# Interface swaps in a nanobody designed against a putative ARD1 subunit

The nanobody covered a surface of strands, flanking helices and loops on its target, a putative eukaryotic N-acetyltransferase complex ARD1 subunit. This surface combined aromatic and aliphatic side chains with arginines and accessible backbone groups. All structures and binding effects were computed, and none was measured.

Target sequence: MTTFRDFNLVDIMSFNFVNMDQLTETYNSSFYGEYVTHWPEYQRICIHPTTGVTMAYTLGKAEGEAEDFHGHVSAVTVAPTFRRLGLGVTLMKELEATTEYIHNAYFVDLFVRQSNKVAQDMYRGLGYVVYRRVLDYYHGSGSKGPFKENEDALDMRKAMPRDKERTKSSVIPLSTPVRPDELEWN

Starting nanobody: EVQLVESGGGLVQPGGSLTLSCAASGFSVSGSNNAWYRQAPGKKRELVAGIVLFGITEYMDSVKGRFTISRDNAKNSVYLQMNSLRAEDTAVYYCARGRLDDADLFGNFDSWGQGTLVTVSS

Modelled complex:
Amino acid sequence: MTTFRDFNLVDIMSFNFVNMDQLTETYNSSFYGEYVTHWPEYQRICIHPTTGVTMAYTLGKAEGEAEDFHGHVSAVTVAPTFRRLGLGVTLMKELEATTEYIHNAYFVDLFVRQSNKVAQDMYRGLGYVVYRRVLDYYHGSGSKGPFKENEDALDMRKAMPRDKERTKSSVIPLSTPVRPDELEWN
Amino acid sequence: EVQLVESGGGLVQPGGSLTLSCAASGFSVSGSNNAWYRQAPGKKRELVAGIVLFGITEYMDSVKGRFTISRDNAKNSVYLQMNSLRAEDTAVYYCARGRLDDADLFGNFDSWGQGTLVTVSS
């Protein structure tokens, strides 16, 4: 049983991503193959019904143990031409629904660059809060490359209804930054 | 070993055009995010253009309509077509490879070329 949704764009998504021959080329990357194989319920692509161009997509997964069990936003991209249509919000809400109704998990999390205020504002508008800062999560090119400096990530989280009282979720913010090797599951 | 080798830079007059090429080895461009960055002397690097899975592209505001990023999976190469060049486009241009696991709306980049100089001057 699927949902009752008034989404023309959503109805044409996902099946093309999971069952299309272009996924054969992306299976040369173990990253895509792993996501489509292990979490087919999360992967969504939005294709324009007339022209066939890709408008947006999300990649996601479920991970963690016990009270750390959560949905993770691994990628979300909306083509610039289509950004004023609310596709990013729609895709994020689909991922949250999957996390709640299929996985019954405690929260959704994601990482975003500290410098990316546009993405941060979008996630805050969807109810995400900054849980912690992850030092040097985004690597530069190193000492010999053209861009030496790393950048911190913000670990942003949104509690799911399973954590109604917000007493068991990891969404209560931490004030102390962590290093990437201190992350529990990434 | 992952390598990115830029080419096609040079001296060009304002209003002119250049095509930058980035030959990739050690990975497939179809399985990654790809981007062009630039850095002018004394300035911070800037994302000029990016291309991700399924051909979705992003451009910085000052180059929209003038620059086009593309890739050729058969040649394992990424291109930047630069038209209507301006003096402010003078910079070293770097090709970058990104990871696809990034909720940052565009690109987590982990590999870079050595750069190609573009000079726009009368």
């Amino acid at each position: 049983m699927t949902t009752f949704r008034d989404f023309n764009l959503v109805d044409i998504m996902s099946f093309n991503f999971v069952n299309m021959d272009q996924l054969t080329e992306t299976y040369n990357s173990s990253f895509y193959g792993e996501y489509v194989t292990h979490w087919p319920e999360y992967q969504r692509i939005c294709i324009h019904p007339t022209t066939g161009v890709t408008m947006a997509y999300t990649l996601g997964k479920a991970e963690g143990e016990a009270e750390d069990f959560h949905g993770h936003v691994s990628a979300v991209t909306v083509a610039p031409t289509f950004r004023r249509l609310g596709l990013g919000v729609t895709l994020m809400k689909e991922l949250e629904a999957t996390t709640e109704y299929i996985h019954n998990a405690y929260f959704v999390d994601l990482f975003v660059r500290q410098s990316n205020k546009v993405a941060q504002d979008m996630y805050r508008g969807l109810g995400y809060v900054v849980y912690r800062r992850v030092l040097d999560y985004y690597h530069g090119s190193g000492s010999k490359g053209p861009f030496k400096e790393n950048e911190d990530a913000l670990d942003m989280r949104k509690a799911m209804p399973r954590d109604k009282e917000r007493t068991k979720s990891s969404v209560i913010p931490l004030s102390t930054p962590v290093r990437p090797d201190e992350l529990e599951w990434n | 070993e992952v390598q990115l080798v830029e080419s096609g830079g040079g001296l060009v007059q304002p209003g002119g055009s250049l095509t930058l090429s980035c030959a990739a080895s050690g990975f497939s461009v179809s399985g990654s995010n790809n981007a062009w960055y630039r850095q002018a002397p004394g300035k911070k690097r800037e994302l000029v253009a990016g291309i991700v899975l399924f051909g979705i592209t992003e451009y910085m505001d000052s180059v929209k309509g003038r620059f086009t990023i593309s890739r050729d999976n058969a040649k394992n190469s990424v291109y930047l077509q630069m038209n209507s060049l301006r003096a402010e486009d003078t910079a070293v241009y770097y090709c970058a490879r990104g990871r696809l696991d990034d909720a940052d709306l565009f690109g987590n980049f982990d590999s870079w070329g050595q750069g190609t100089l573009v000079t726009v001057s009368s």

Numbering is sequential along each chain and follows no antibody scheme. Each variant was built from and compared with the reference, the best design so far, initially the starting nanobody.

## 1. G107D

Binder Gly107, in CDR3, only grazed target Arg113. Predicted affinity was essentially unchanged, and the swap was not kept. Asp107 lay against the arginine and hydrogen-bonded to it through the backbone, but the opposite charges formed no salt bridge.

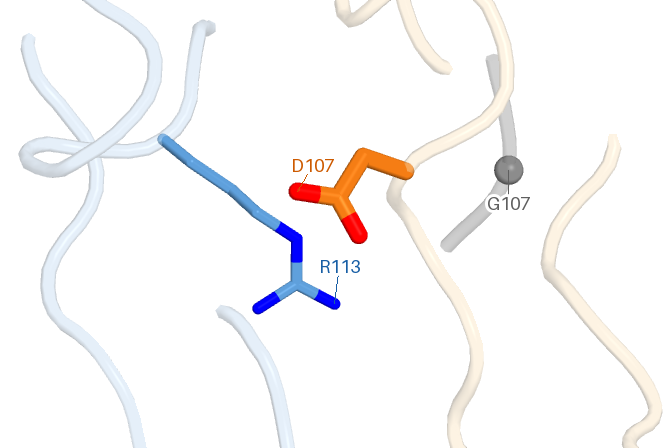
G107D beside target Arg113, with the old residue in gray, the new side chain in orange and the target in blue. The close-ups each come from a single predicted structure, whose polar contacts are dashed; the text counts only contacts that most of the models share.

## 2. V52Q/F54T/L100N

In CDR2, Val52 contacted target Thr77, and Phe54 sat among target Phe17, Ile45, Thr54 and Tyr57. CDR3 Leu100 met target Phe31 and Tyr32. The swaps were predicted to impair binding, and no reliable pose emerged. Making three hydrophobic contact residues polar probably weakened packing, although their separate effects were unresolved.

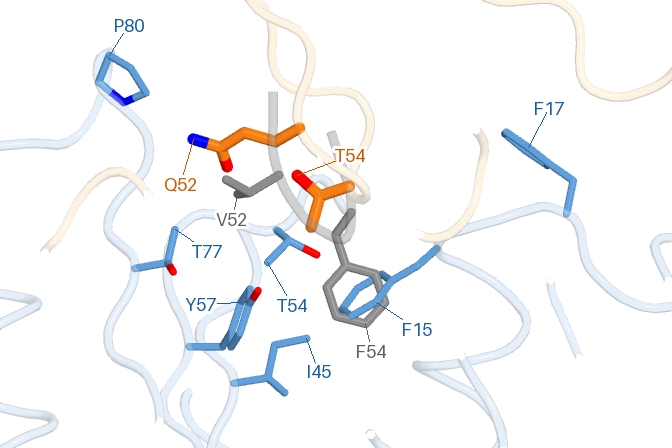
F54T and V52Q with target Phe17, Ile45, Thr54, Tyr57 and Thr77.

## 3. G31N/L53I/I56M

CDR1 Gly31 had no stable contact. In CDR2, Leu53 touched target Tyr32, and Ile56 rested on target Thr54, Tyr57, Thr77 and Ala79. Predicted affinity was lower, and the complex could not be modelled with confidence. Both CDR2 swaps preserved hydrophobicity, so altered shape or the loss of the flexible glycine may have mattered.

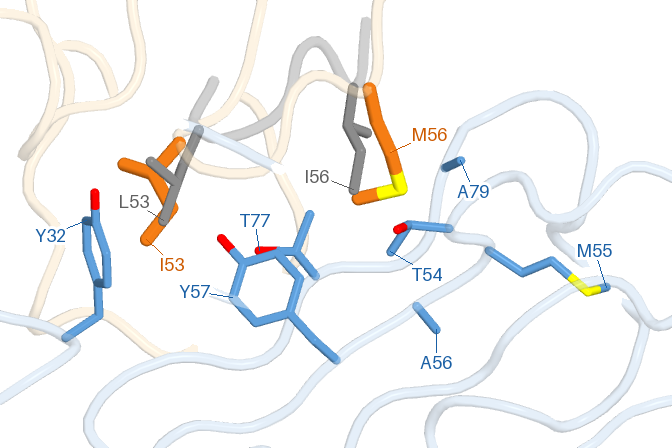
I56M and L53I with target Tyr32, Thr54, Tyr57, Thr77 and Ala79.

## 4. F54Q

Binder Phe54 occupied the patch formed by target Phe17, Ile45, Thr54 and Tyr57. Glutamine here was predicted to impair binding and left the pose uncertain. A flexible amide probably could not replace an aromatic ring on this largely nonpolar surface.

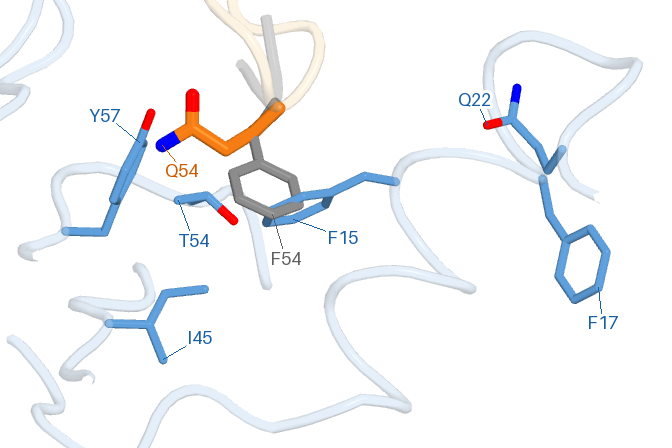
F54Q with target Phe17, Ile45, Thr54 and Tyr57.

## 5. I56M/L105F/G107I

Binder Ile56 contacted target Thr54, Tyr57, Thr77 and Ala79, while in CDR3 Leu105 met target Val76 and Gly107 brushed target Arg113. The variant had lower predicted affinity and no dependable pose. Added bulk may have crowded CDR3, though the methionine could also have contributed.

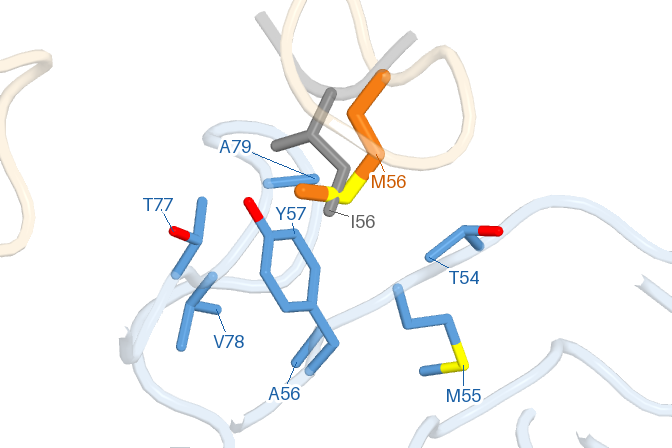
I56M with target Thr54, Tyr57, Thr77 and Ala79.

## 6. I56W/A103W/D104N

Binder Ile56 lay in the patch around target Tyr57. In CDR3, Ala103 touched target Val73 and made a backbone hydrogen bond to target Tyr123, while Asp104 formed a salt bridge with target Arg113 and hydrogen bonds with it and Asn116. The combination was predicted to impair binding. No clear pose resulted, plausibly because of the bulky tryptophans, the lost charge or both.

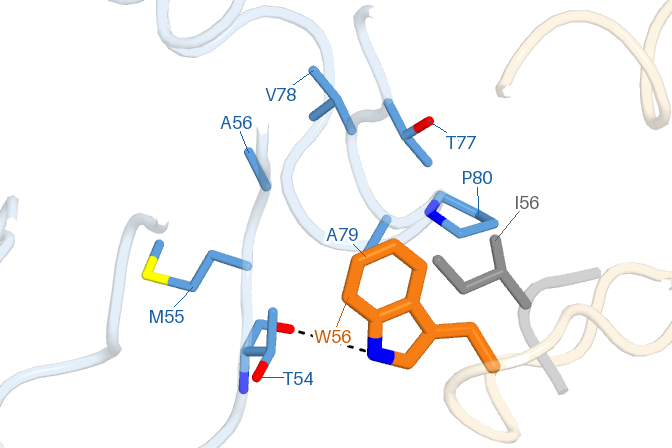
I56W with target Thr54, Thr77, Ala79 and Pro80.

## 7. T57I

Binder Thr57, in CDR2, made only marginal contact with target Pro80. Isoleucine was predicted to improve binding greatly, and this variant became the reference. Ile57 itself remained peripheral, so its own contacts did not explain the gain.

Elsewhere, binder Glu58 gained contact with target Pro80 and binder Arg99 with target Tyr138, while binder Asp102 added a backbone hydrogen bond to target Val76. Binder Arg45 no longer lay near the like-charged target Arg113, although binder Tyr37 and Val52 lost packing. The swap may have acted indirectly, by adjusting how the nanobody sat.

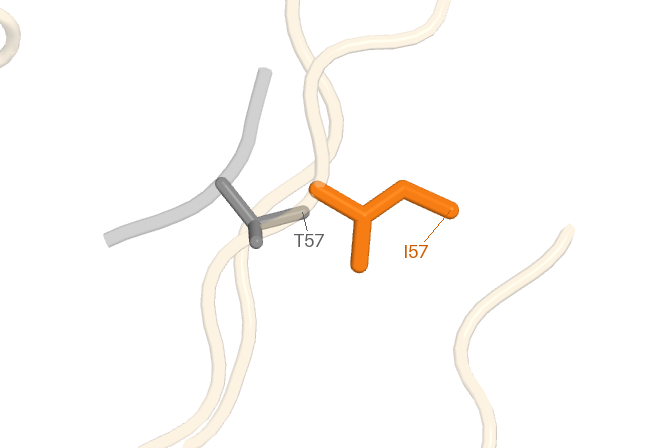
T57I, with no target residue near enough to be drawn.

## 8. S32T/G55A/D101A

CDR1 Ser32 and CDR2 Gly55 lacked stable contacts, and CDR3 Asp101 only skimmed target Phe31, Ser74 and Tyr137. Predicted affinity was much lower than for the T57I reference, and the pose was unresolved. Such sparse contacts did not explain the loss, which may have reflected altered loop conformations.

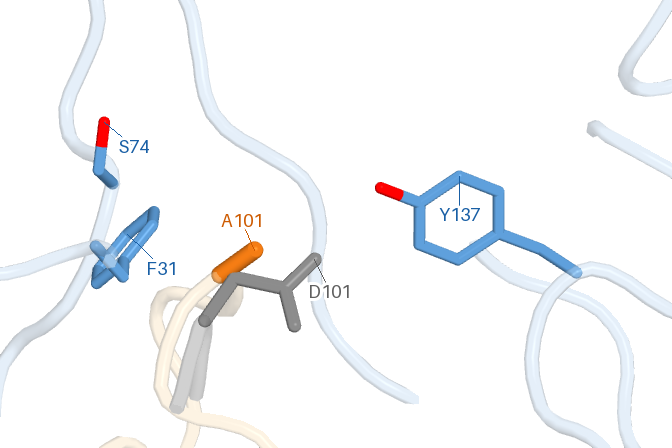
D101A with target Phe31, Ser74 and Tyr137.

## 9. D102P

The backbone of binder Asp102 hydrogen-bonded to that of target strand residues Ser74 and Val76. Proline was predicted to impair binding severely, and no trustworthy pose was obtained. Lacking an amide hydrogen and restricting the backbone, it probably disrupted this pairing in the loop as then constituted.

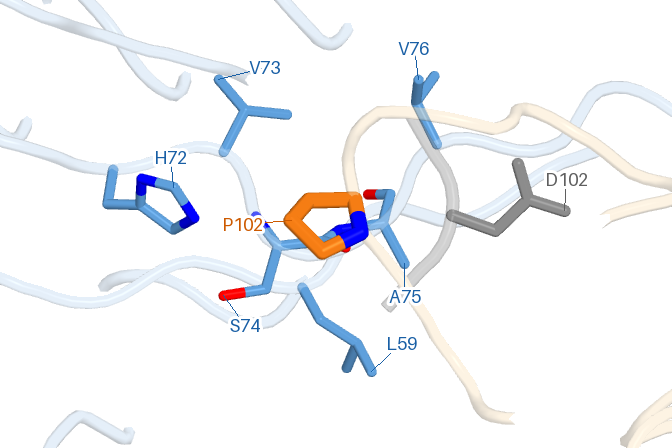
D102P laid onto the earlier design's pose, with target Val73, Ser74, Ala75 and Val76.

## 10. L53T

Binder Leu53 lay against target Tyr32 and Tyr57. The swap left predicted affinity about the same and was not carried forward. Thr53 retained both contacts and added a hydrogen bond to target Tyr32, suggesting that a small polar side chain could substitute here.

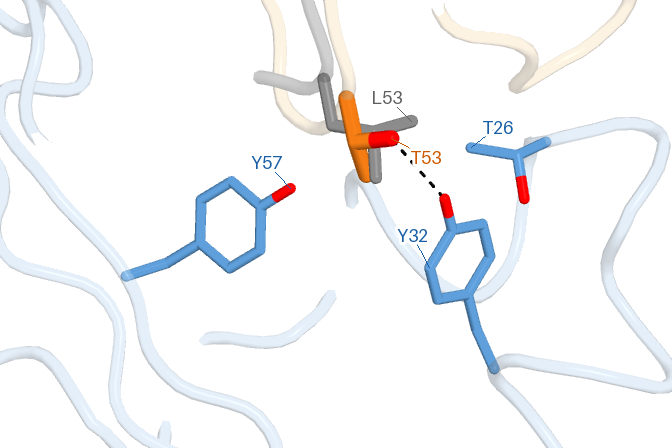
L53T with target Thr26, Tyr32 and Tyr57.

## 11. V52T/D102P/L105P

Binder Val52 grazed target Thr77, binder Asp102 paired with the target backbone at Ser74 and Val76, and binder Leu105 contacted target Val76, Ala119 and Met122. Predicted affinity was higher, and all three swaps joined T57I in the new reference.

The pose shifted. Binder Pro102 nestled against target Val73, Ser74, Leu110 and Phe111, with a backbone hydrogen bond to target Tyr123. Binder Thr52 met target Tyr57, binder Leu100 gained target Tyr35 and Leu59, and binder Pro105 scarcely reached target Thr77. Given the result of D102P alone, one or both accompanying swaps probably allowed an arrangement in which the proline ring fitted this mostly hydrophobic site.

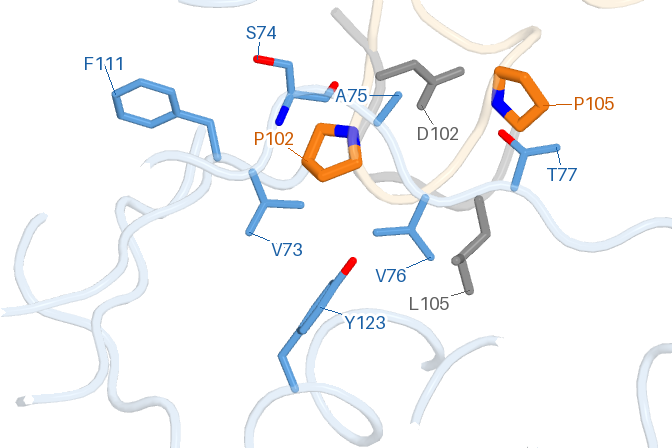
D102P and L105P with target Val73, Ser74, Val76, Thr77, Phe111 and Tyr123.

## 12. S32L/L53I/I56Q

Binder Ser32 brushed target Phe31, binder Leu53 touched target Tyr32, and binder Ile56 covered target Thr54, Tyr57, Thr77 and Ala79. Together the swaps were predicted to impair binding strongly, leaving no reliable pose. A polar amide at the closely packed position 56 was a plausible cause, but was not tested alone.

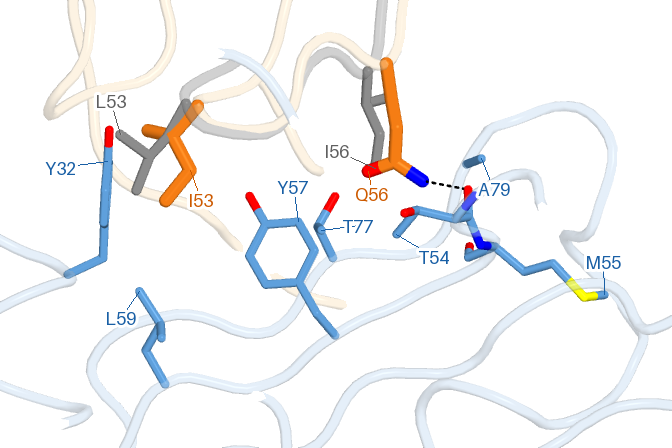
I56Q and L53I with target Tyr32, Thr54, Tyr57, Thr77 and Ala79.

## 13. T52D

Binder Thr52 rested against target Tyr57. With aspartate, predicted affinity was far lower, even though Asp52 kept that contact and added a hydrogen bond to the tyrosine. The cost of stripping water from a carboxylate may have outweighed the new bond at a position that had accommodated neutral valine and threonine.

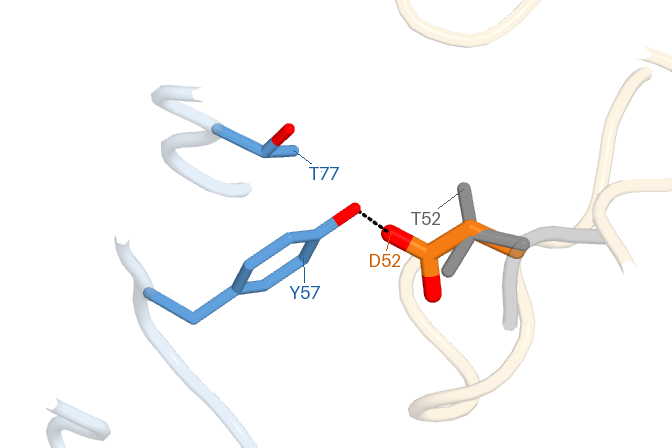
T52D with target Tyr57 and Thr77.

## 14. G31N/L53I/P102D

Binder Gly31 grazed target Phe31, binder Leu53 met target Tyr32, and binder Pro102 sat against target Val73, Ser74, Leu110 and Phe111. The variant had much lower predicted affinity.

In a shifted pose, binder Asn31 hydrogen-bonded to target Thr26, Ile53 kept the target Tyr32 contact, and Asp102 bonded to target Tyr138 and the Ser74 backbone. Binder Leu100, however, lost target Tyr35, Leu59 and Ser74. The new polar contacts apparently did not compensate for the lost packing.

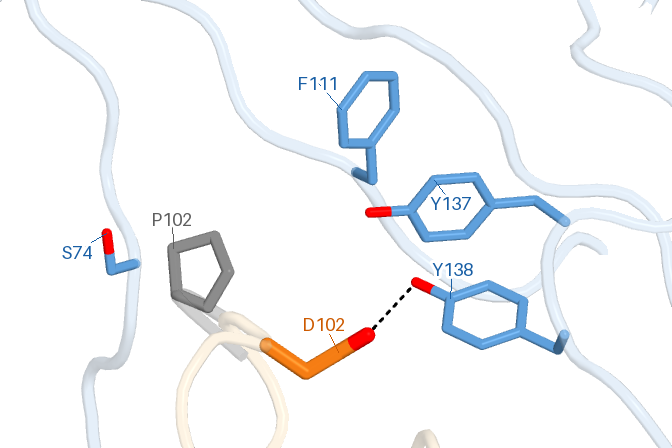
P102D, with the old binder laid onto the new pose, near target Ser74, Phe111, Tyr137 and Tyr138.

## 15. G31E/L100F/D101L

Binder Gly31 lightly touched target Phe31, and binder Leu100 fitted among target Phe31, Tyr35, Leu59 and Ser74. Binder Asp101 hydrogen-bonded to target Tyr138 and the Ser74 backbone. These swaps were predicted to impair binding greatly, and the nanobody could not be placed reliably. Crowding at position 100 or loss of the polar side chain at 101 could have contributed, but neither was isolated.

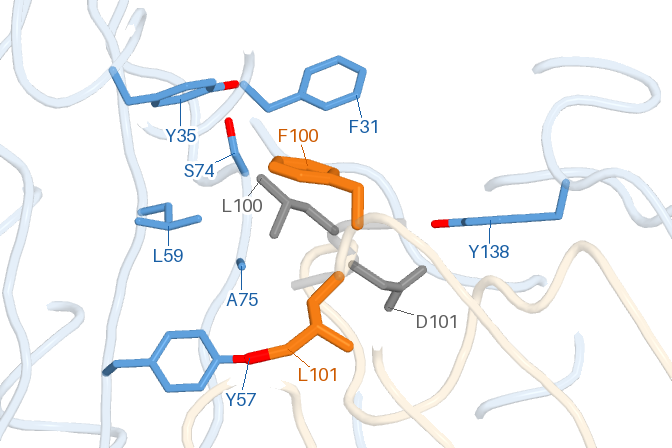
L100F and D101L with target Phe31, Tyr35, Leu59, Ser74 and Tyr138.

## 16. P102D

Binder Pro102 contacted target Val73, Ser74, Leu110, Phe111 and Tyr123. Restoring aspartate alone lowered predicted affinity. The pose shifted, Asp102 bonded to target Ser74 and Tyr138, and binder Ala103 paired with the target strand, while binder Leu100 again lost target Tyr35, Leu59 and Ser74. In this background, proline appeared to supply packing and help position Leu100. The larger loss in variant 14 suggested an added cost from G31N, L53I or both.

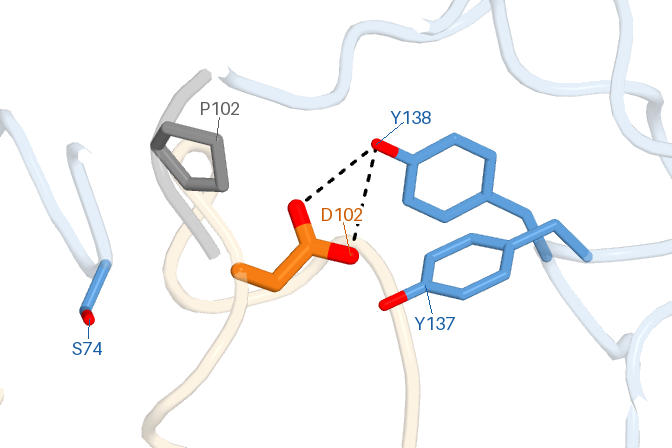
P102D, with the old binder laid onto the new pose, beside target Ser74, Tyr137 and Tyr138.

## 17. F54A

Binder Phe54 lay on target Ile45, Tyr57 and Leu59, with a backbone hydrogen bond to target Thr54. Truncation to alanine was predicted to impair binding severely and gave no well-defined pose. As with F54Q, the likely cause was loss of the ring's broad nonpolar contact.

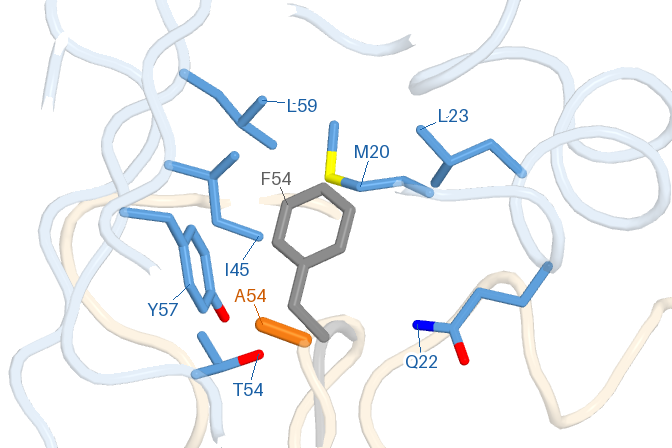
F54A laid onto the earlier design's pose, with target Ile45, Thr54, Tyr57 and Leu59.

## Final design and target preferences

The best design was variant 11, carrying V52T/T57I/D102P/L105P. Its predicted affinity was far higher than that of the starting nanobody, and its interface was modelled with moderate confidence.

Final nanobody: EVQLVESGGGLVQPGGSLTLSCAASGFSVSGSNNAWYRQAPGKKRELVAGITLFGIIEYMDSVKGRFTISRDNAKNSVYLQMNSLRAEDTAVYYCARGRLDPADPFGNFDSWGQGTLVTVSS

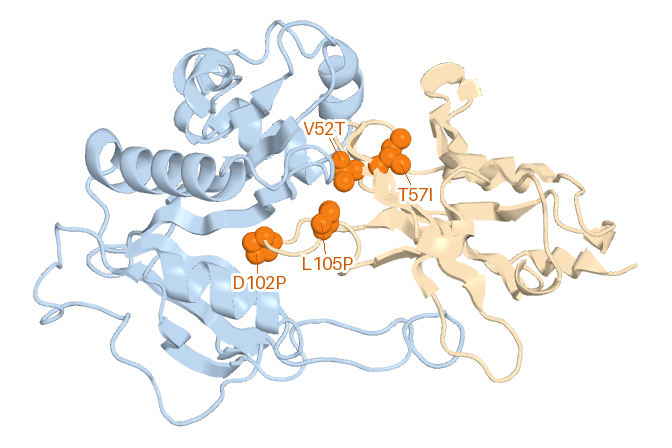
The final complex, with the target in pale blue, the binder in pale orange and side chains differing from the start as orange spheres.

In CDR2, the predictions favored an aromatic ring at binder position 54 and a small neutral residue at 52, both against target Tyr57, together with isoleucine at 57. Position 53 accepted leucine or threonine. Aliphatic Ile56 and Leu100 appeared to suit their patches, although they were only changed alongside other residues. In CDR3, proline at 102 was favored in the presence of Thr52 and Pro105, and disfavored with the original residues at both.

Around this core, binder Glu58 formed a salt bridge with target Arg83, binder Asp101 bonded to target Ser74 and Tyr138, and framework residues covered target Pro146 and Phe147; none of these was tested singly. The predictions argued against a small or polar residue at 54, a negative charge at 52, and trading close nonpolar packing for extra hydrogen bonds.